# Mutating a minibinder against a DUF1579 domain-containing protein

Target, a DUF1579 domain-containing protein: MKEFEPLMGEWHSEGEVPMEPPMKLSAETKIERLGKFILLSSVSEPAEMPDSISIIGGAPDGEPQPMHYFDSRGVKRLFMMALEGSTWKIWRASGEDWNGPNGPGFNQRFIGEISADGQTIEARWERGMGDAGDQWETDFPIKYFRK

Starting minibinder: MSEESRRIQRRFLRKARKLFRKAKRELRKGKDKDEVLEEFKIRLAFLKYFYRGDLDDGAKRKAERLLRKLEREVEKS

Predicted complex (target, then binder):
């Protein structure tokens, strides 16, 4: 779990869904230790964007960690999370059904790059299209600023 | 349709009705009617975006009926 130290703390994030009019997104995110686990919580804008909490951990150190996600819509998801060098990754766990009631109708992943000074993260959520959910395209970009 | 999906759709509709009630209150208070209608359309579109995997045709029709009701209110005022 020490590999996640660069993520610890409080972040402000901004993003934009390119719809008409564009939906500007922001969130306040706290990433903190909960014993051997990580607690990640977000409070989001606009009001239509769900607030969420995730608990990360339970796999051996150095491996991708399960991320149990819950949000204010009543959605629950199982993701995997890793930080490999400066690259922060989140993806849906094997066997998760993105076409079910807890999925958005497409596969999902998140990729972010932590800056050298640790003060920003340039990231994006992606949609996985096609029957296998492996034809990736950007859903929306998101940039984190350490508070 | 699963019970989980029905719950999520009910939550969507509760939020859509809340947006509608807010819009009606703003009209009663004299807020500009074109601004009220436009804001409702925008917020409903945002809400639909976040629930897009769970909306069946019935939920979509119910949300559309709220929009049409608000359009009539705006046209009358």

All structures and outcomes described here are computed predictions, and none rests on a binding measurement.

## 1. p.Phe46Ile

Phe46, in the binder's second helix, lies against target residues Met19, Met23, Pro46 and Glu48. With isoleucine in its place, the modelled interface deteriorates. Ile46 reaches the same partners, but binder Tyr49 and Phe50 lose contact with Met23, and Phe50 also leaves Glu48. New contacts form from binder Ile42 to target Met23 and from Phe50 to target Leu25. The smaller, branched side chain appears to rearrange the packing around it. The starting design remains the current lead.

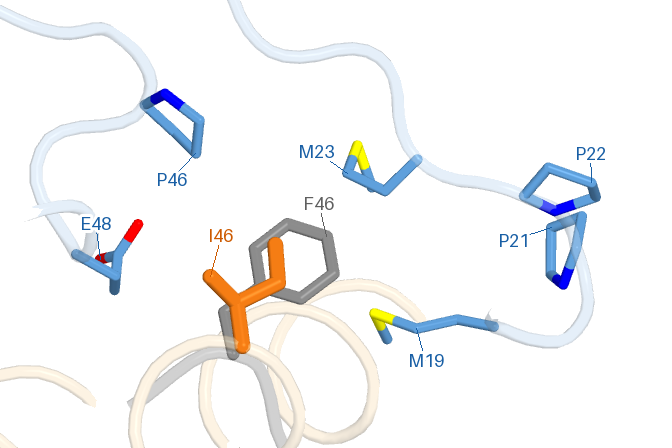
The site of p.Phe46Ile with target Met19, Met23, Pro46 and Glu48, showing the old side chain in gray, the new one in orange and target residues in blue. Throughout, dashed lines are the polar contacts of just the one model drawn; some don't hold up in repeat predictions, and the text doesn't count them.

## 2. p.Arg43Gln

Binder Arg43, also in helix 2, rests against target Glu48 and forms a salt bridge with it. Predicted affinity decreases sharply with glutamine, and the binder cannot be placed reliably. Glutamine is shorter and neutral, so loss of the charge pair is a likely cause.

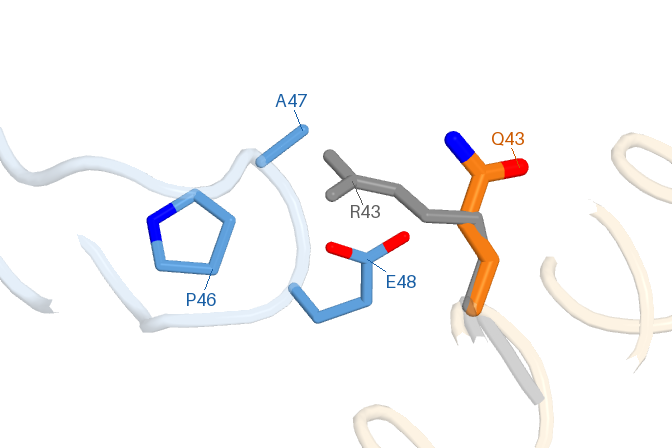
Target Pro46, Ala47 and Glu48 beside p.Arg43Gln, with the variant overlaid on the earlier pose.

## 3. p.Phe50Leu

In helix 2, binder Phe50 contacts target Met23, Glu48, Met49 and Pro50, while its backbone hydrogen-bonds to target Arg73. Leucine here is predicted to destabilize the complex, and the binding arrangement becomes uncertain. Although hydrophobic, leucine probably cannot cover the same surface as a broad, flat ring.

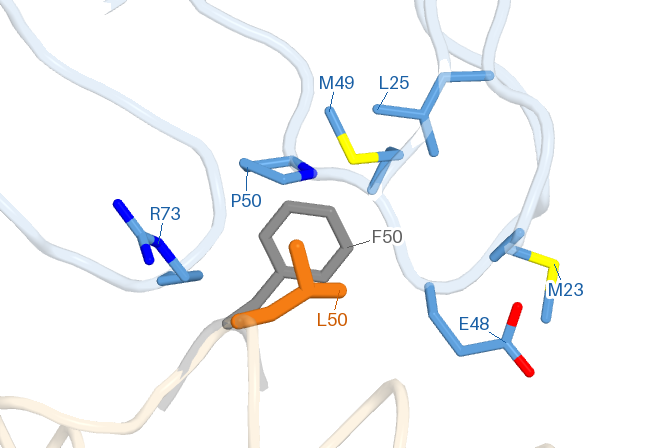
The p.Phe50Leu site among target Met23, Leu25, Glu48, Met49, Pro50 and Arg73.

## 4. p.Tyr51Asp

The next residue in the binder helix, Tyr51, lies against target Arg73. On mutation to aspartate, the modelled interface deteriorates severely, leaving no dependable structure. A negative charge might seem a natural partner for arginine, but the result suggests that the aromatic surface matters more.

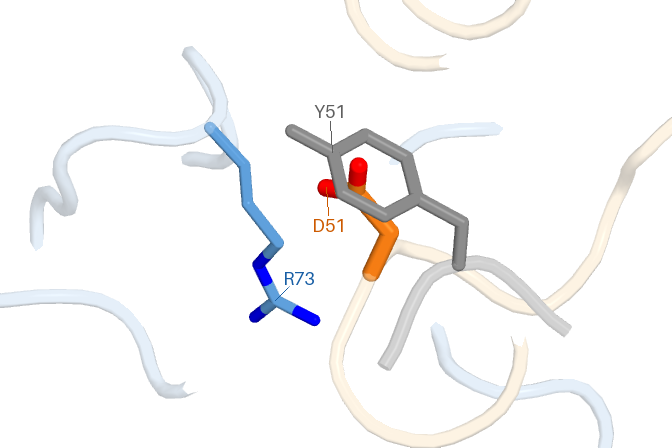
Target Arg73 and p.Tyr51Asp, with the variant superimposed on the earlier pose.

## 5. p.Leu19Phe

Leu19, in the binder's first helix, only grazes target Glu48. Predicted affinity decreases when it becomes phenylalanine. Yet the ring now contacts Glu48, binder Lys15 gains a hydrogen bond to the backbone of target Ala47, and binder Phe50 reaches target Leu25. These gains do not explain the decline, though a nonpolar ring may be a poor neighbor for a carboxylate.

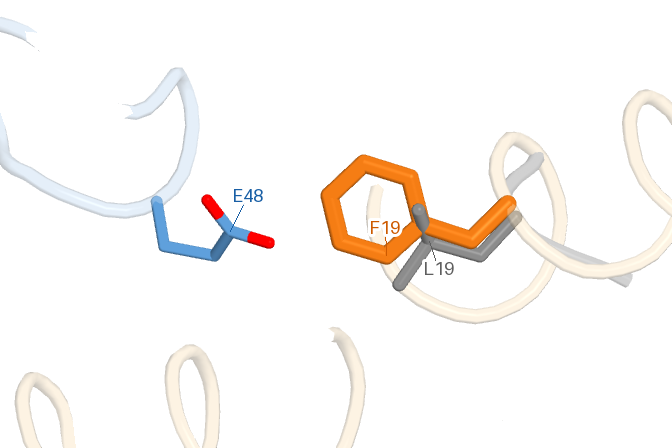
The p.Leu19Phe mutation beside target Glu48.

## 6. p.Phe46Asp

This design puts aspartate in place of the binder ring that meets target Met19, Met23, Pro46 and Glu48. The mutation is predicted to destabilize the complex greatly, and no reliable binding geometry emerges. Aspartate removes even more nonpolar surface than isoleucine does, and probably brings a negative charge into a mostly hydrophobic patch near Glu48.

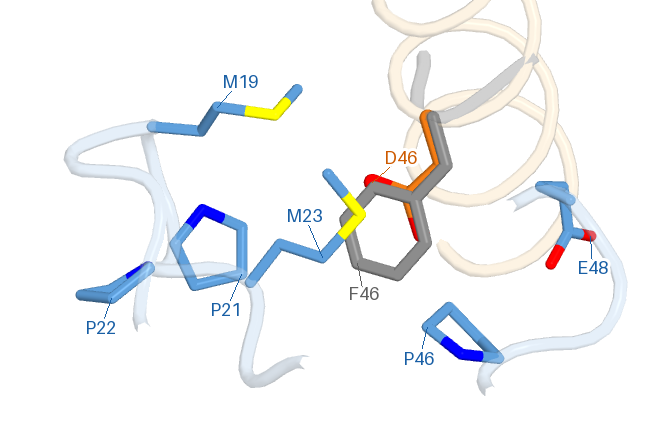
Target Met19, Pro21, Pro22, Met23, Pro46 and Glu48 around p.Phe46Asp.

## 7. p.Arg7Val

Binder Arg7, in helix 1, has no persistent partner on the target. With valine, predicted affinity is essentially unchanged. Val7 makes no lasting contact either, although binder Phe50 picks up target Leu25. The position seems to contribute little, and the mutation is not retained.

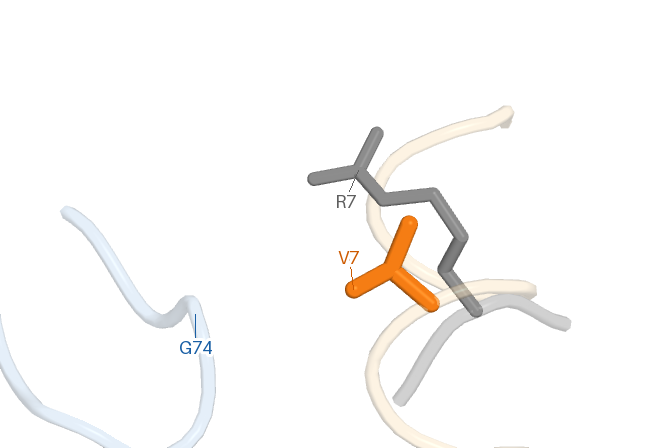
The p.Arg7Val site with target Gly74.

## 8. p.Leu19Lys

Here lysine replaces the binder leucine that brushes target Glu48 from helix 1. The modelled interface improves. Lys19 lies along Glu48 and forms a salt bridge with it, joining binder Arg43. Since phenylalanine also reaches Glu48 without benefit, the complementary charge is the likely source of the gain. This design becomes the current lead.

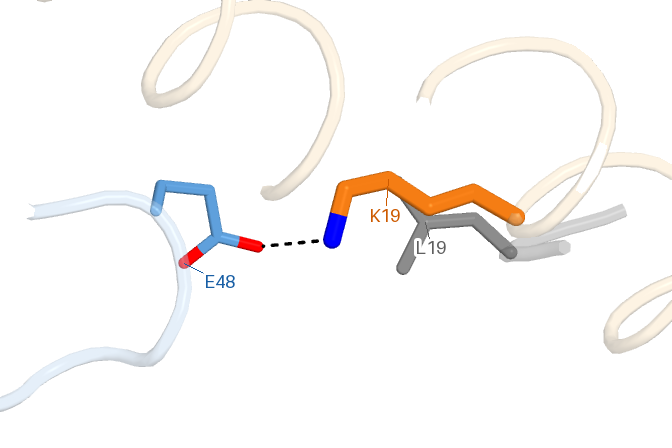
Target Glu48 next to p.Leu19Lys.

## 9. p.Gly53Asp

Gly53, in the binder loop after helix 2, makes only marginal contact with target Pro101 and Phe106. Introducing aspartate is predicted to destabilize the complex relative to the current lead. Asp53 touches target Pro104 and Phe106, neither of which can balance its charge. The loop may also need backbone angles that glycine adopts more easily.

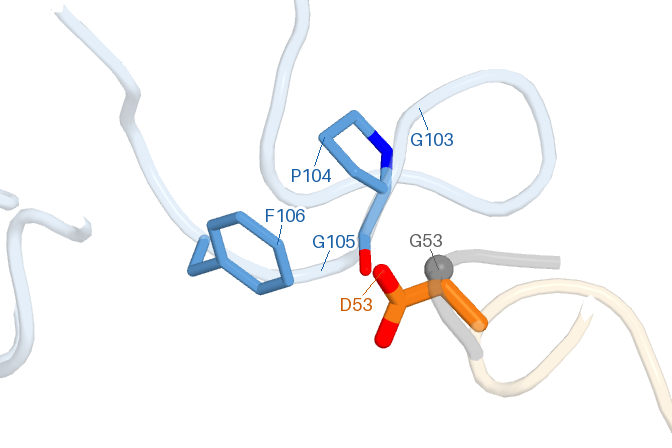
The p.Gly53Asp mutation near target Gly103, Pro104, Gly105 and Phe106.

## 10. p.Tyr51Lys

Binder Tyr51, whose ring meets target Arg73, now becomes lysine. Predicted affinity decreases steeply, and the binder's position is left unresolved. Repulsion from Arg73 may contribute, but aspartate is also very unfavorable here. Loss of the tyrosine ring is the simplest explanation for both results.

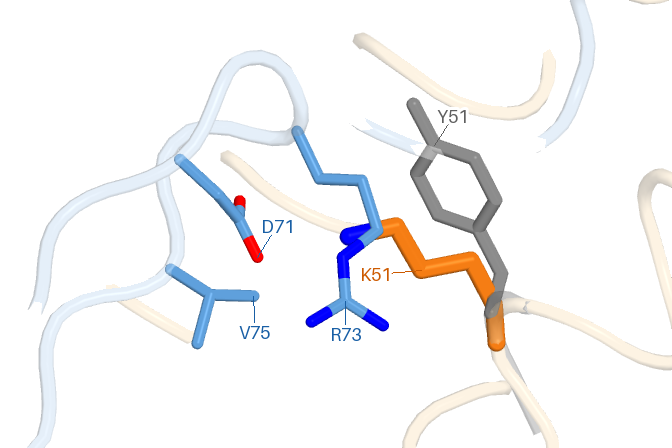
Target Asp71, Arg73 and Val75 around p.Tyr51Lys, with the variant overlaid on the earlier pose.

## 11. p.Ile8Gln

In the current lead, Ile8 of helix 1 sits against target Gly74 and Val75. The modelled interface deteriorates markedly with glutamine, and the binder has no well-defined placement. A compact hydrophobic side chain probably suits this glycine and valine surface better than a flexible amide that needs hydrogen-bond partners.

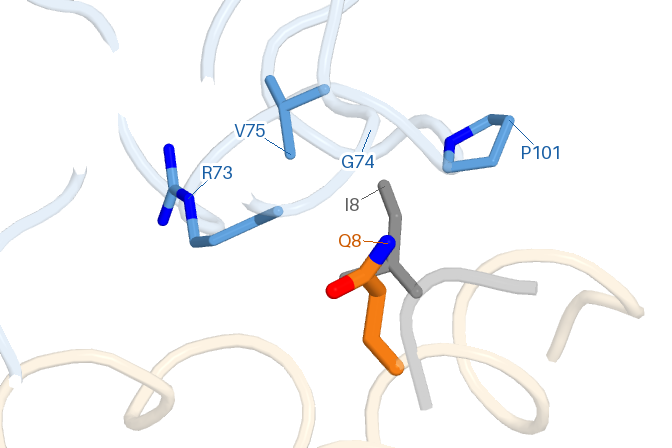
The p.Ile8Gln site facing target Arg73, Gly74, Val75 and Pro101.

## 12. p.Phe50Met

Methionine replaces binder Phe50, which spans target Met23, Glu48, Met49 and Pro50. A large decrease in predicted affinity follows. Met50 keeps Glu48, Met49 and the backbone hydrogen bond to target Arg73, but loses Met23 and Pro50. Binder Tyr49 also parts from Met23, and a new salt bridge from binder Asp54 to target Arg77 does not compensate. Together with the leucine result, this suggests that the site needs the ring's shape as well as its hydrophobicity.

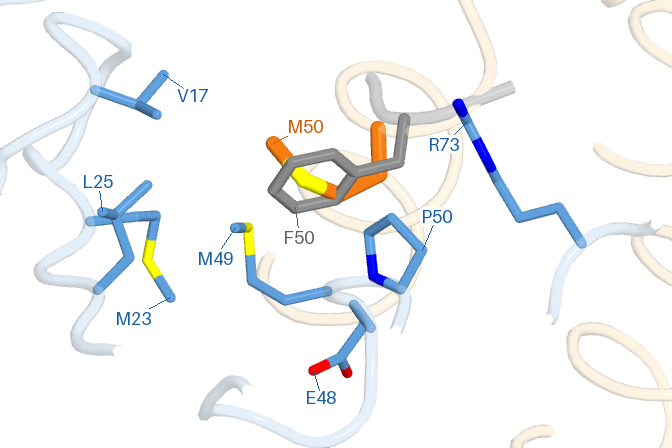
Target Val17, Met23, Leu25, Glu48, Met49, Pro50 and Arg73 around p.Phe50Met.

## 13. p.Arg43Asn

Binder Arg43, which now shares target Glu48 with binder Lys19, is changed to asparagine. This is predicted to destabilize the complex severely, with no trustworthy arrangement of the chains. Like glutamine, asparagine lacks arginine's charge and reach, and Lys19 apparently cannot make up for the missing salt bridge.

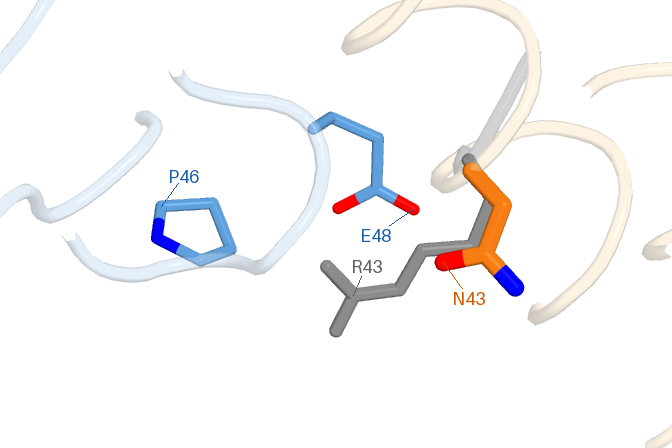
The p.Arg43Asn mutation with target Pro46 and Glu48.

## 14. p.Asp54Tyr

Asp54, in the binder loop after helix 2, scarcely reaches target Val75 and Pro101. With tyrosine, predicted affinity increases. The ring settles against target Val75, Gly103 and Pro104, while binder Ser2 gains contact with Pro101 and a hydrogen bond to its backbone. The larger side chain probably covers a nonpolar surface that aspartate leaves open. The current lead now carries Lys19 and Tyr54.

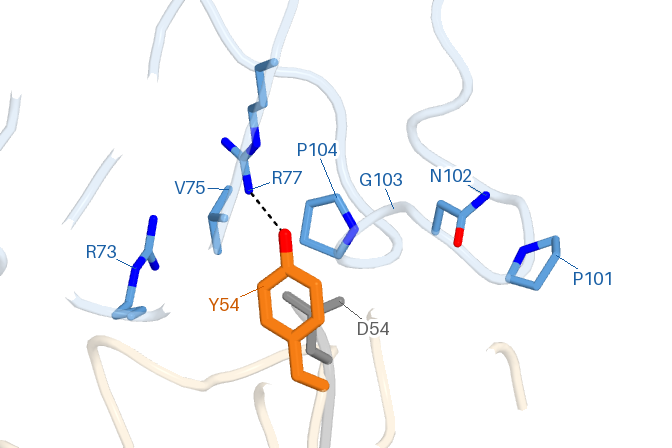
Target Arg73, Val75, Arg77 and Pro101 to Pro104 around p.Asp54Tyr.

## 15. p.Tyr49Phe

Binder Tyr49, in helix 2, contacts target Val17 and Met23 and hydrogen-bonds to target Asp139. Removing its hydroxyl leaves the modelled interface about as favorable as before. Phe49 loses the hydrogen bond, keeps Val17 and Met23, and adds target Phe140. Either the bond contributes little or the extra packing offsets its loss. The current lead keeps tyrosine.

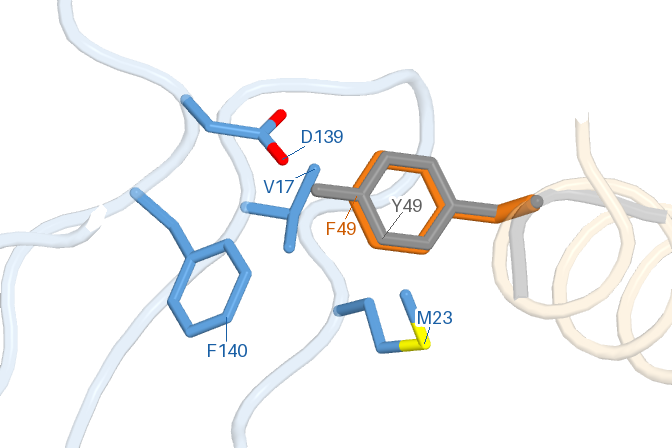
The p.Tyr49Phe site with target Val17, Met23, Asp139 and Phe140.

## 16. p.Glu4Tyr

Near the start of helix 1, binder Glu4 makes only glancing contact with target Gly74, Val75, Lys76 and Asn102. Tyrosine at this position is predicted to stabilize the complex. Tyr4 lies against Lys76 and Asn102 and hydrogen-bonds to the Lys76 backbone. A ring with a polar tip can provide both packing and hydrogen bonding, which probably secures this end of the helix. Tyr4 joins the current lead.

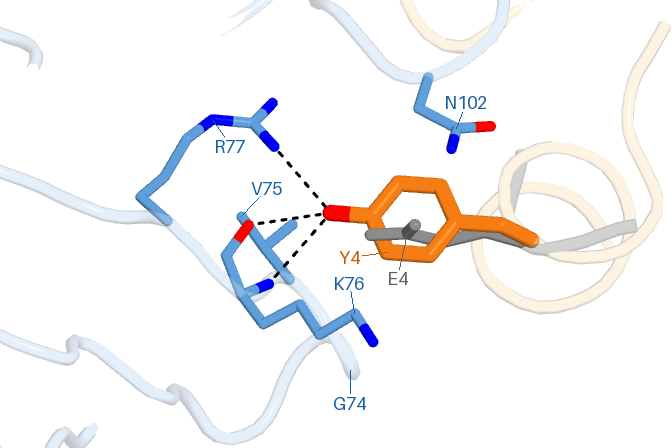
Target Gly74, Val75, Lys76, Arg77 and Asn102 around p.Glu4Tyr.

## 17. p.Tyr54Asp

This mutation restores the original aspartate in the binder loop. In the current lead, Tyr54 covers target Val75, Gly103 and Pro104 and also hydrogen-bonds to target Arg77. On reversion, the modelled interface deteriorates. Asp54 merely skims target Val75 and Pro101, and binder Ser2 loses its interactions with target Pro101 and Asn102. New contacts from binder Tyr4 to Val75 and from binder Asp56 to Pro101 do not offset this. Tyr54 therefore appears useful even with Tyr4 present, and it stays.

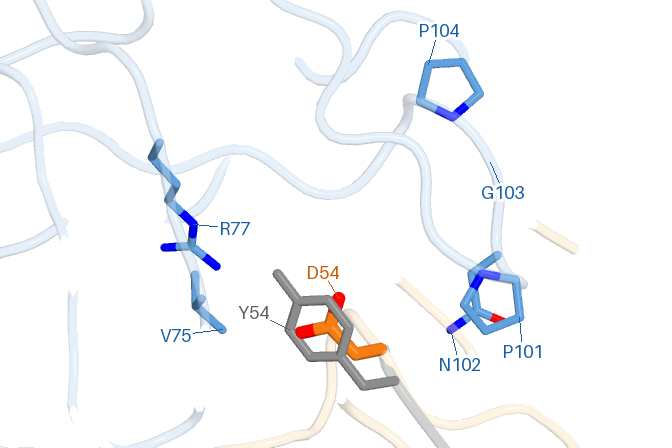
The p.Tyr54Asp site with target Val75, Arg77 and Pro101 to Pro104.

## What the predictions favor

The best design is the one from section 16, carrying p.Glu4Tyr, p.Leu19Lys and p.Asp54Tyr. Its interface is modelled with confidence, and its predicted affinity is much higher than that of the starting design.

Final minibinder: MSEYSRRIQRRFLRKARKKFRKAKRELRKGKDKDEVLEEFKIRLAFLKYFYRGYLDDGAKRKAERLLRKLEREVEKS

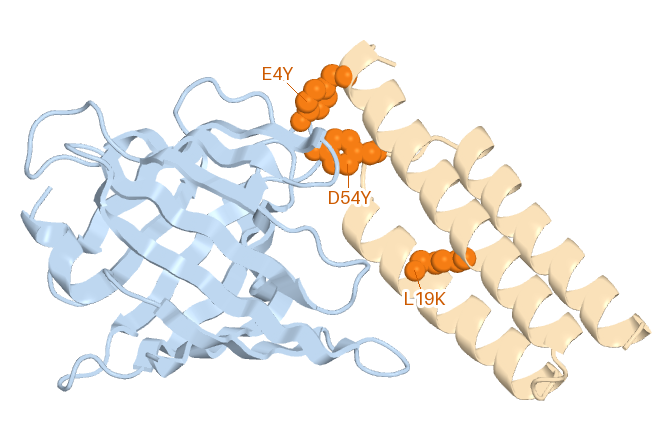
The final complex, with the target in pale blue, the binder in pale orange and side chains that differ from the start as orange spheres.

The predictions favor an aromatic face on binder helix 2. Phe46 and Phe50 cover the target surface around Met23, Pro46 and Pro50, Tyr51 meets target Arg73, and position 49 accepts tyrosine or phenylalanine. Target Glu48 favors long, positive side chains, supplied by binder Arg43 and Lys19. Binder Arg11 and Arg52 also contact the target, at Arg73 and at Phe106 and Asp139 respectively, but their importance is untested.

Around target Gly74 to Arg77 and the Pro101 to Pro104 loop, the models favor hydrophobic isoleucine at binder position 8 and tyrosines at 4 and 54, which combine packing with hydrogen bonds. They disfavor aliphatic replacements for Phe46 and Phe50, charged replacements for Phe46 and Tyr51, neutral amides at 8 and 43, phenylalanine at 19, and aspartate at 53 or 54. Added contacts alone are an unreliable guide: each predicted gain comes where a weakly engaged residue gives way to one whose chemistry matches the neighboring target surface.